The target was a TnsD family Tn7-like transposition protein from Pseudomonas.

Target sequence: MWLYRNDPQWLKARLGKTPGRKEHRRPDNPFAELDSFLAEKIVVCASSIRSRPGKPVRVCKTRIGRELDALSRFEKQLDRLPMCAQALDAVCESVEDFHRRRLAWATEKLVGLKLPFSRSALYRIASIRPPIPGDNE

Starting minibinder sequence: QTREDIRQMFFAEVRIMETLMEEMVEILTRMIIIIRMAYRLERSGSGSEELLRLLREAYEESRRDLREVTEDIIETRRSLEKLFRRLL

Structure prediction before any mutation:
Amino acid sequence: MWLYRNDPQWLKARLGKTPGRKEHRRPDNPFAELDSFLAEKIVVCASSIRSRPGKPVRVCKTRIGRELDALSRFEKQLDRLPMCAQALDAVCESVEDFHRRRLAWATEKLVGLKLPFSRSALYRIASIRPPIPGDNE
Amino acid sequence: QTREDIRQMFFAEVRIMETLMEEMVEILTRMIIIIRMAYRLERSGSGSEELLRLLREAYEESRRDLREVTEDIIETRRSLEKLFRRLL
């Protein structure tokens, strides 16, 4: 019953795999609108976190994802969201930058409260571990 | 997030879902065509080794495509449900 069509190109054409053929009803990236919208919200969210009063909170993918209710999408579909990926790269803190922000805040808190200034008090208020063992404080 | 932001996100997700469902239909249609071709080859006994290999390859490619679209649909559905609850 087969029609003597053993040409691989004929089969590919019948299955819609012909090179150069374009789907006129499908956009290149169906997530583009969401990507643009969410990327703007990432920047706003990061600014909000940095300006929050009190003990600094790390600006990171997990925090921003939770606040925007988009964490699952950031963890599983970031490759579909290039503008979001760029925004996250631009705003997220390294651990080192976050620790600097915490230490700066703790310093200002000690000065403002006129409390004794020591290395151990600084790190305790900042809630981070000192980088070198053998601190005399 | 304002209520207008939630509404805007919701309708963006609806448009994504519409596109993904169109893609799923196209993939499933292609898989049905491959199955029908394989069935006709089996009944006639006339399939070449090359043709059978190409059918198998096309089917496996379609399975991978279907898995990807299905994963995208699942995440889009999850987002739609969350946003809909916030609009109510």

Every structure and binding effect described here was predicted by computation, and none was measured.

The first variant was Ala12Asn/Glu23Tyr, in the binder's first helix, where Ala12 lay against the target's Glu33 and Glu23 against its Arg26. With these swaps, the target was predicted to find the binder an essentially unchanged partner. The asparagine only grazed target Glu33, Leu34 and Phe37, while the tyrosine rested on target Arg26 and Pro30. The starting sequence remained the working design.

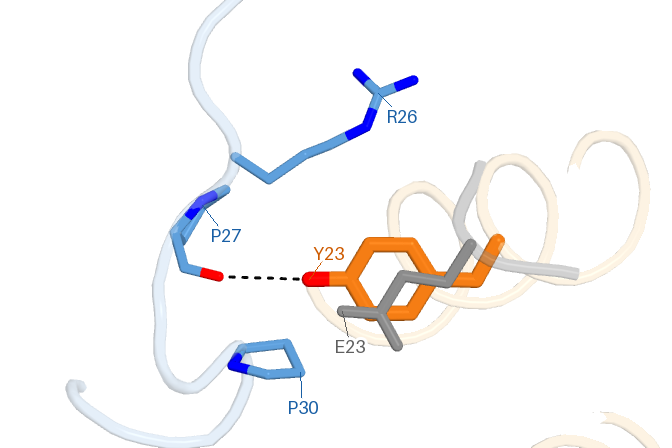
Glu23Tyr beside target Arg26, Pro27 and Pro30, with the old side chain gray, the new one orange and the target's residues blue. These views use one predicted model apiece and draw its polar contacts as dashes; the discussion ignores those that don't recur across predictions.

Next came Arg30Lys/Leu55Ala, one swap in each helix. Binder Arg30 had no lasting contact, and Leu55 just brushed the target's Leu11. This variant was predicted to bind about as strongly as the working design. The binder shifted, but the lysine only skimmed target Leu15 and the alanine Leu11, so there was probably little to gain or lose.

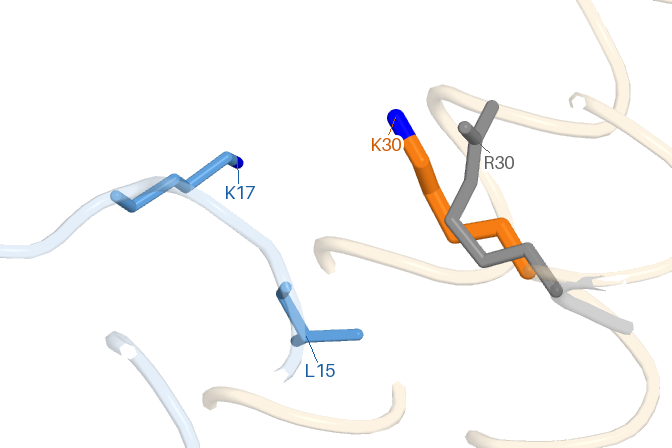
Arg30Lys with target Leu15 and Lys17.

Ile16Leu/Glu68Met changed a first-helix isoleucine lying on the target's Phe31 and Leu34, and a second-helix glutamate at the edge of its Arg80. Following these swaps, modelled binding was about as strong as before. The leucine met target Pro30 and Phe31, and the methionine stayed marginal. That greasy patch apparently accepted either isomer.

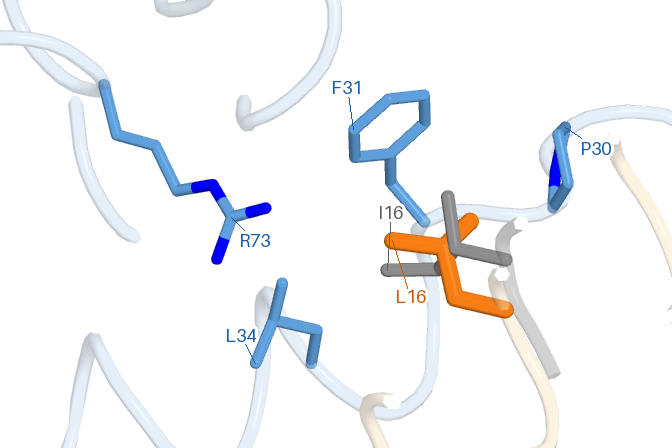
Ile16Leu with target Pro30, Phe31, Leu34 and Arg73.

Arg15His/Glu75Lys altered two charged binder residues. Arg15, in the first helix, formed a salt bridge with target Glu33. Glu75, in the second, bridged to target Lys76, hydrogen-bonded to Ser72 and leaned on Gln77. In silico, the pair lowered affinity sharply and was dropped. No reliable placement of the binder emerged, so there were no new contacts to read. Histidine is shorter than arginine and mostly neutral, and the new lysine could have repelled target Lys76, but either swap might have been responsible.

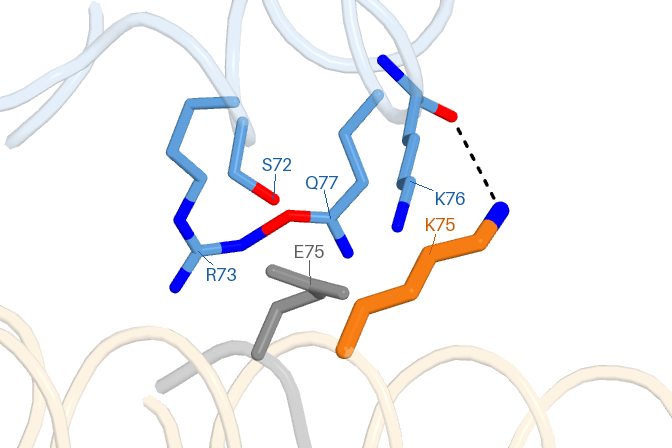
Glu75Lys with target Ser72, Arg73, Lys76 and Gln77.

In Ser46Asp/Leu51Phe, the binder's loop residue Ser46 had been grazing target Met1, and its second-helix Leu51 had lightly touched target Asn6 and Leu11. The target was expected to hold this variant about as tightly as the working design. The aspartate found no regular partner, and the phenylalanine settled on target Leu11. Elsewhere, binder Glu75 lost its salt bridge, which may have offset the added packing.

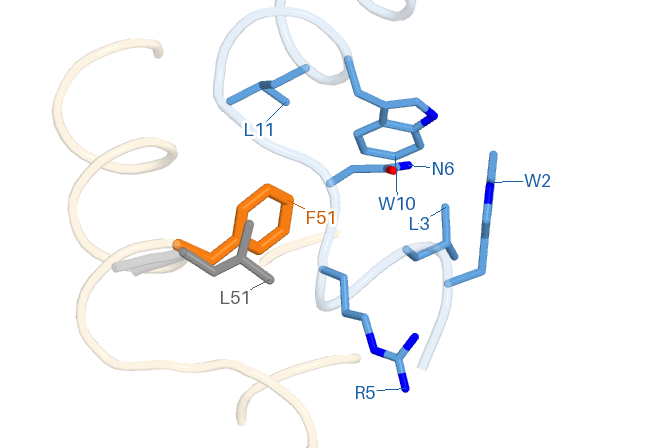
Leu51Phe with target Trp2, Leu3, Arg5, Asn6, Trp10 and Leu11.

Leu51Val/Glu68Pro changed that same leucine, along with the glutamate on the fringe of target Arg80. On evaluation, predicted binding matched the working design. The binder moved, the valine met target Leu11, and the proline hardly reached Arg80. Proline usually strains a helix, and the contacts did not explain why it was tolerated.

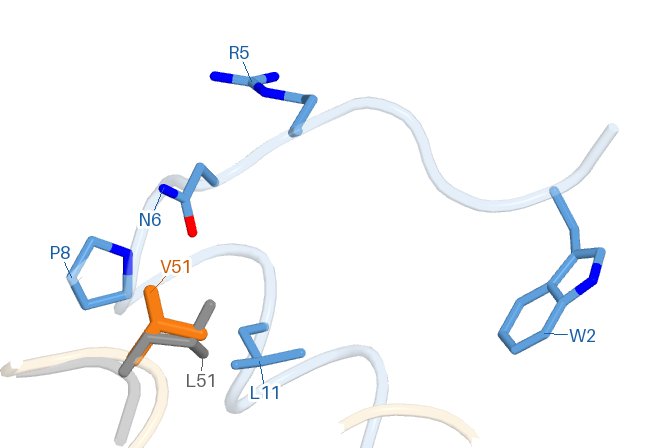
Leu51Val with target Trp2, Arg5, Asn6, Pro8 and Leu11.

Glu23Gln/Ala58Met replaced the glutamate against target Arg26 and a second-helix alanine just within reach of target Leu15. Afterward, computed binding stayed about level. The methionine extended onto target Lys12 and Leu15, but the glutamine merely brushed Pro30, and binder Met37 let go of target Arg14. Gains and losses may have cancelled.

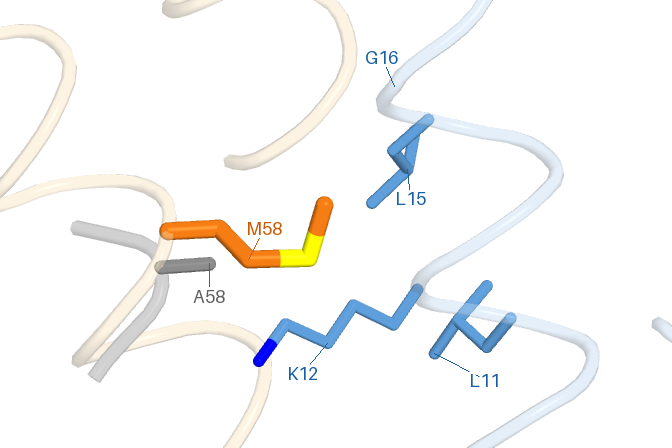
Ala58Met with target Leu11, Lys12, Leu15 and Gly16.

Gln1Pro/Arg86Lys involved the binder's two ends, where Gln1 skimmed target Leu68 and Arg86 skimmed target Asp69. In silico, affinity was essentially unaltered. The proline grazed target Glu67, and the lysine formed a salt bridge with Asp69, perhaps too exposed to water to be worth much. The working design was still the starting sequence.

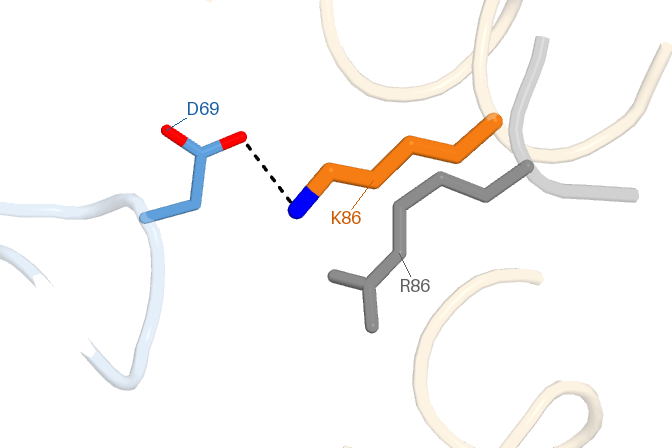
Arg86Lys with target Asp69.

Leu51Ser came alone, at the leucine that lay loosely beside target Asn6 and Leu11. With it, the target was predicted to find the binder a tighter partner, and this became the working design. The serine hydrogen-bonded to the backbone of target Asn6. The binder also shifted, and its Arg30 now lay on target Thr18 and hydrogen-bonded to the backbones of Leu15 and Thr18. A small hydroxyl-bearing side chain probably allowed a seating that leucine, phenylalanine and valine had not.

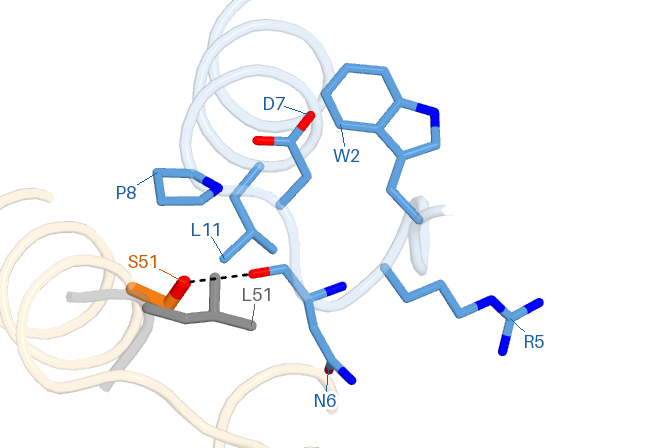
Leu51Ser with target Trp2, Arg5, Asn6, Asp7, Pro8 and Leu11.

Gln8Glu/Glu50Met changed a first-helix glutamine against target Phe37 and a second-helix glutamate against target Pro8. This variant was predicted to bind more weakly than the working design and was set aside. The new glutamate stayed on Phe37, but the methionine moved to target Asn6, and the binder slid, breaking its Arg30 hydrogen bonds. The altered seating may have been the cost, though neither swap could be singled out.

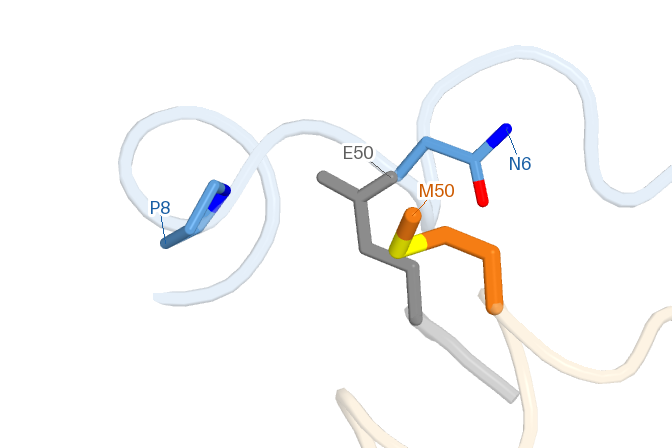
Glu50Met with target Asn6 and Pro8.

Gln8Arg then changed only the glutamine on target Phe37. Following this swap, the binder was expected to bind about as strongly as before. Arginine lay on the same ring, probably offering it much the same stretch of side chain. The working design kept glutamine.

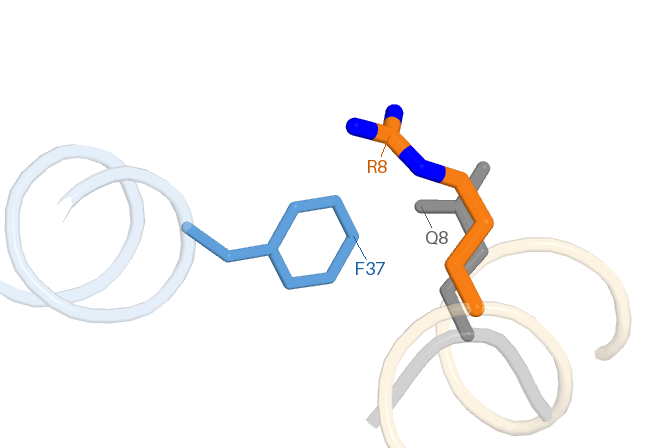
Gln8Arg with target Phe37.

Glu13Gln/Ser79Ile approached the target's Arg73 from both helices: binder Glu13 formed a salt bridge with it, and Ser79 touched it lightly. In silico, the swaps caused a large drop in affinity and were discarded. The glutamine only skimmed target Leu34 and Arg73, while the isoleucine pressed against Arg73. Taking away an arginine's countercharge while adding a greasy neighbor was plausibly costly, though the two effects were not separated.

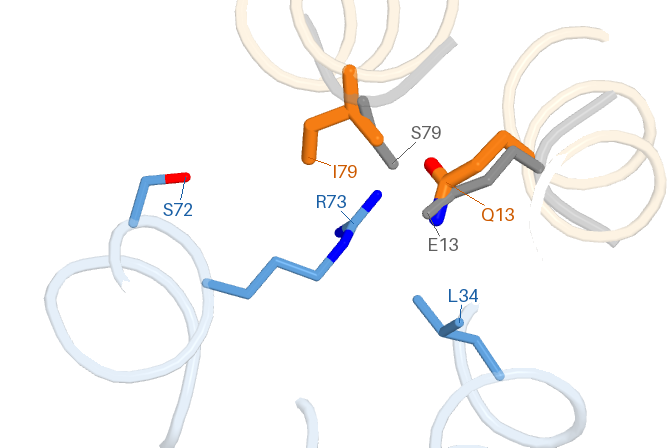
Glu13Gln/Ser79Ile with target Leu34, Ser72 and Arg73.

In Arg15Lys/Leu55Tyr, the binder's arginine had been paired with target Glu33, and its leucine had by now been resting on target Leu15. The target was predicted to find this variant a looser partner, so neither swap stayed. The lysine preserved the salt bridge, but the tyrosine went to target Leu11, the binder shifted, and its Arg30 lost the backbone hydrogen bonds. The bulky ring may have disturbed the fit, although the lysine could have contributed.

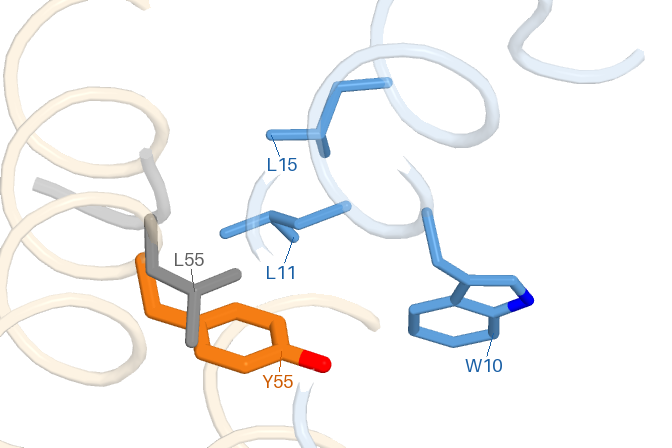
Leu55Tyr with target Trp10, Leu11 and Leu15.

Leu41Glu/Lys82Ala replaced a first-helix leucine against target Asn6 and a second-helix lysine salt-bridged to target Asp69. Evaluated against the working design, it had weaker predicted binding and was left behind. Neither new residue held a lasting contact, and the binder shifted, again losing its Arg30 hydrogen bonds. Giving up contacts at both ends of the interface probably loosened it.

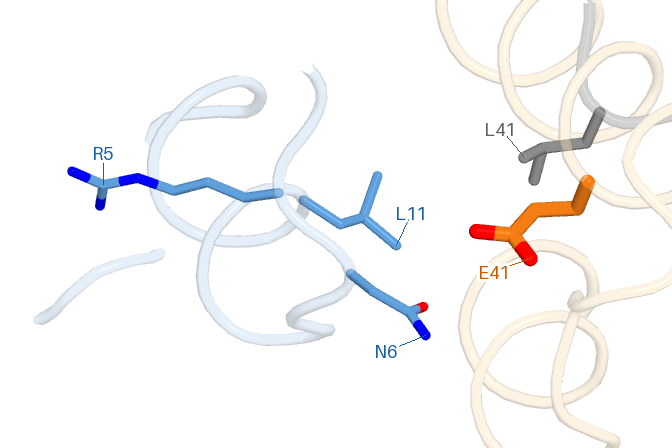
Leu41Glu with target Arg5, Asn6 and Leu11.

Ala12Ile/Glu23Asp returned to the binder's alanine on target Glu33 and to its Glu23, now salt-bridged to target Arg25. Following these swaps, modelled binding was stronger, and both entered the working design. The isoleucine spread across target Glu33, Leu34 and Phe37, which asparagine had only grazed. The aspartate lay against target Arg25 and bridged to Arg26. Filling a largely hydrophobic space while keeping an acid near the arginines was a likely explanation, with the credit undivided.

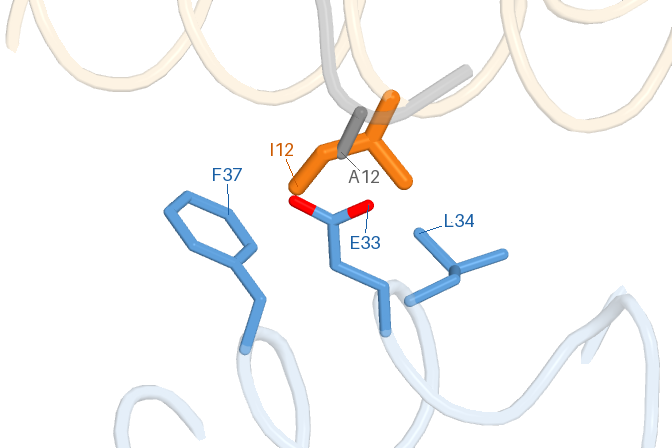
Ala12Ile with target Glu33, Leu34 and Phe37.

Leu54Val shortened a second-helix side chain that sat on target Pro8. In silico, it left affinity about the same and was not adopted. The valine met target Lys12 instead, while binder Met37 gained target Leu11 and binder Leu55 lost target Leu15. This looked like an even exchange of packing.

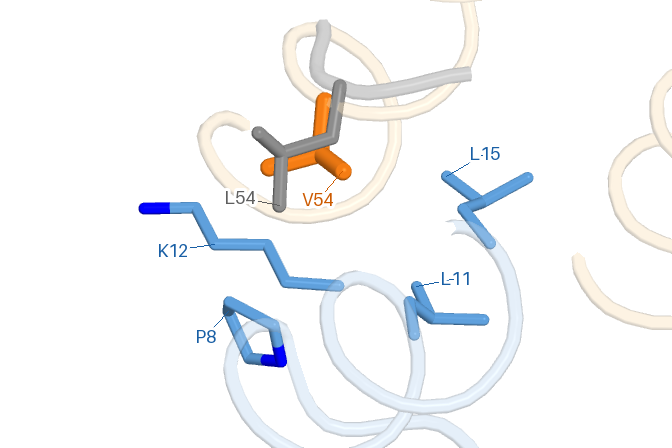
Leu54Val with target Pro8, Leu11, Lys12 and Leu15.

Arg30Tyr/Lys82Arg changed the binder lysine against target Asp69 and the arginine that hydrogen-bonded to the backbones of target Leu15 and Thr18. That arginine also ran along the target loop from Thr18 to Arg21, close to the like charge of Arg21. The target was expected to find this an equally good partner, and the working design stood. The tyrosine covered target Thr18, Gly20 and Arg21, and the new arginine brushed Asp69 and Ser72. So the Arg30 hydrogen bonds appeared dispensable, perhaps because the ring retained packing and relieved repulsion.

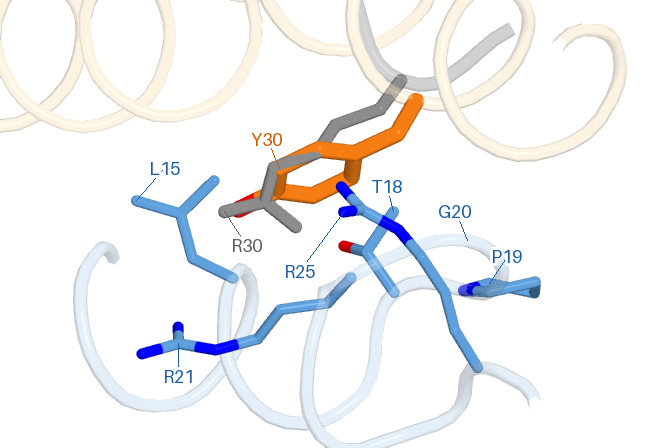
Arg30Tyr with target Leu15, Thr18, Pro19, Gly20, Arg21 and Arg25.

Gln1Met/Met9Trp altered the binder's first residue, then against target Leu68, and a first-helix methionine lying on target Leu34, Phe37 and Leu38. This variant was predicted to bind more strongly and became the working design. The tryptophan kept those partners and also reached target Ala70, while the new methionine lay on target Phe37 and Lys41. Together they probably buried more of this hydrophobic surface, though neither was tried alone.

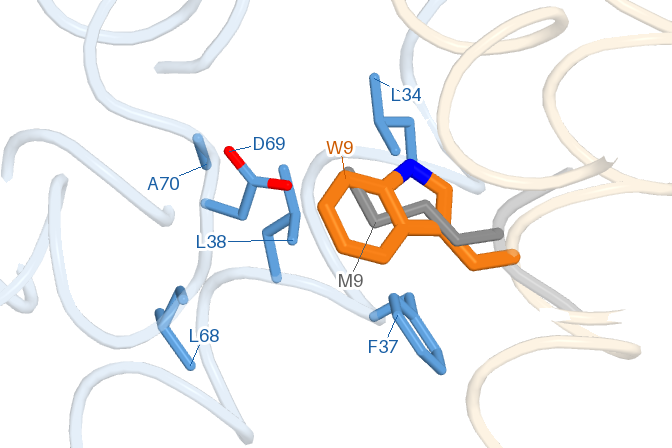
Met9Trp with target Leu34, Phe37, Leu38, Leu68, Asp69 and Ala70.

Gln8Arg was tried again in this new setting, where the glutamine still touched target Phe37. Following the swap, computed binding was about as strong as before, and glutamine stayed. The arginine again rested on Phe37, suggesting that the contact did not need a positive charge.

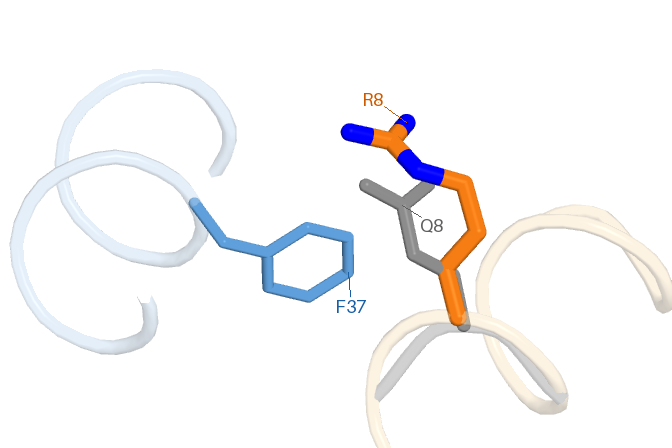
Gln8Arg with target Phe37.

The best design overall carried Gln1Met/Met9Trp/Ala12Ile/Glu23Asp/Leu51Ser. It was predicted to bind far better than the starting minibinder, with a confidently modelled interface.

Final sequence: MTREDIRQWFFIEVRIMETLMEDMVEILTRMIIIIRMAYRLERSGSGSEESLRLLREAYEESRRDLREVTEDIIETRRSLEKLFRRLL

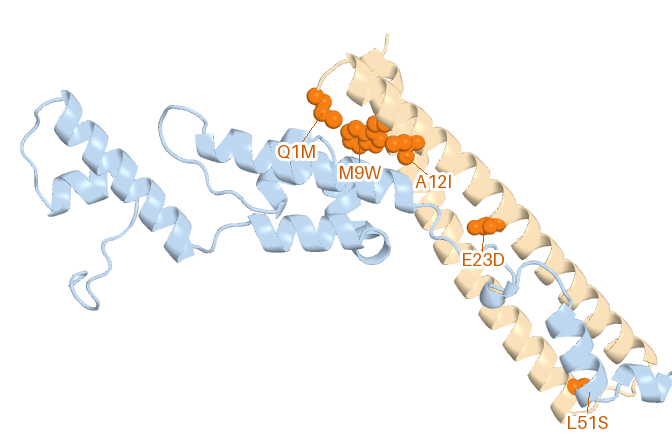
The whole final complex, with the target pale blue, the binder pale orange and the side chains that differ from the start as orange spheres.

So what did this target want? The predictions favored generous hydrophobic cover of its Phe31, Leu34, Phe37 and Leu38, supplied by binder Trp9, Ile12 and isoleucine or leucine at 16, with Met1 alongside. Near target Asn6, they favored serine at binder position 51, the only improvement traced to a single swap.

Around that packing, the favored design matched charges. Binder Glu13 faced target Arg73, Asp23 faced Arg26, and Glu75 faced Lys76, while binder Arg15 and Lys82 met target Glu33 and Asp69. Binder Asp5 and Asp72 also paired with target Lys41 and Arg80, but were never varied. Binder position 8 accepted glutamine or arginine, 30 arginine or tyrosine, and 54 leucine or valine.

The predictions most strongly disfavored Arg15His/Glu75Lys and Glu13Gln/Ser79Ile, both of which removed charges used in salt bridges. They also disfavored the pairs that unseated the binder near the target's Asn6 to Leu15 stretch, which included an acid at binder position 41, methionine at 50 or tyrosine at 55. Each of those came with a second swap, so the warning applied to the combinations.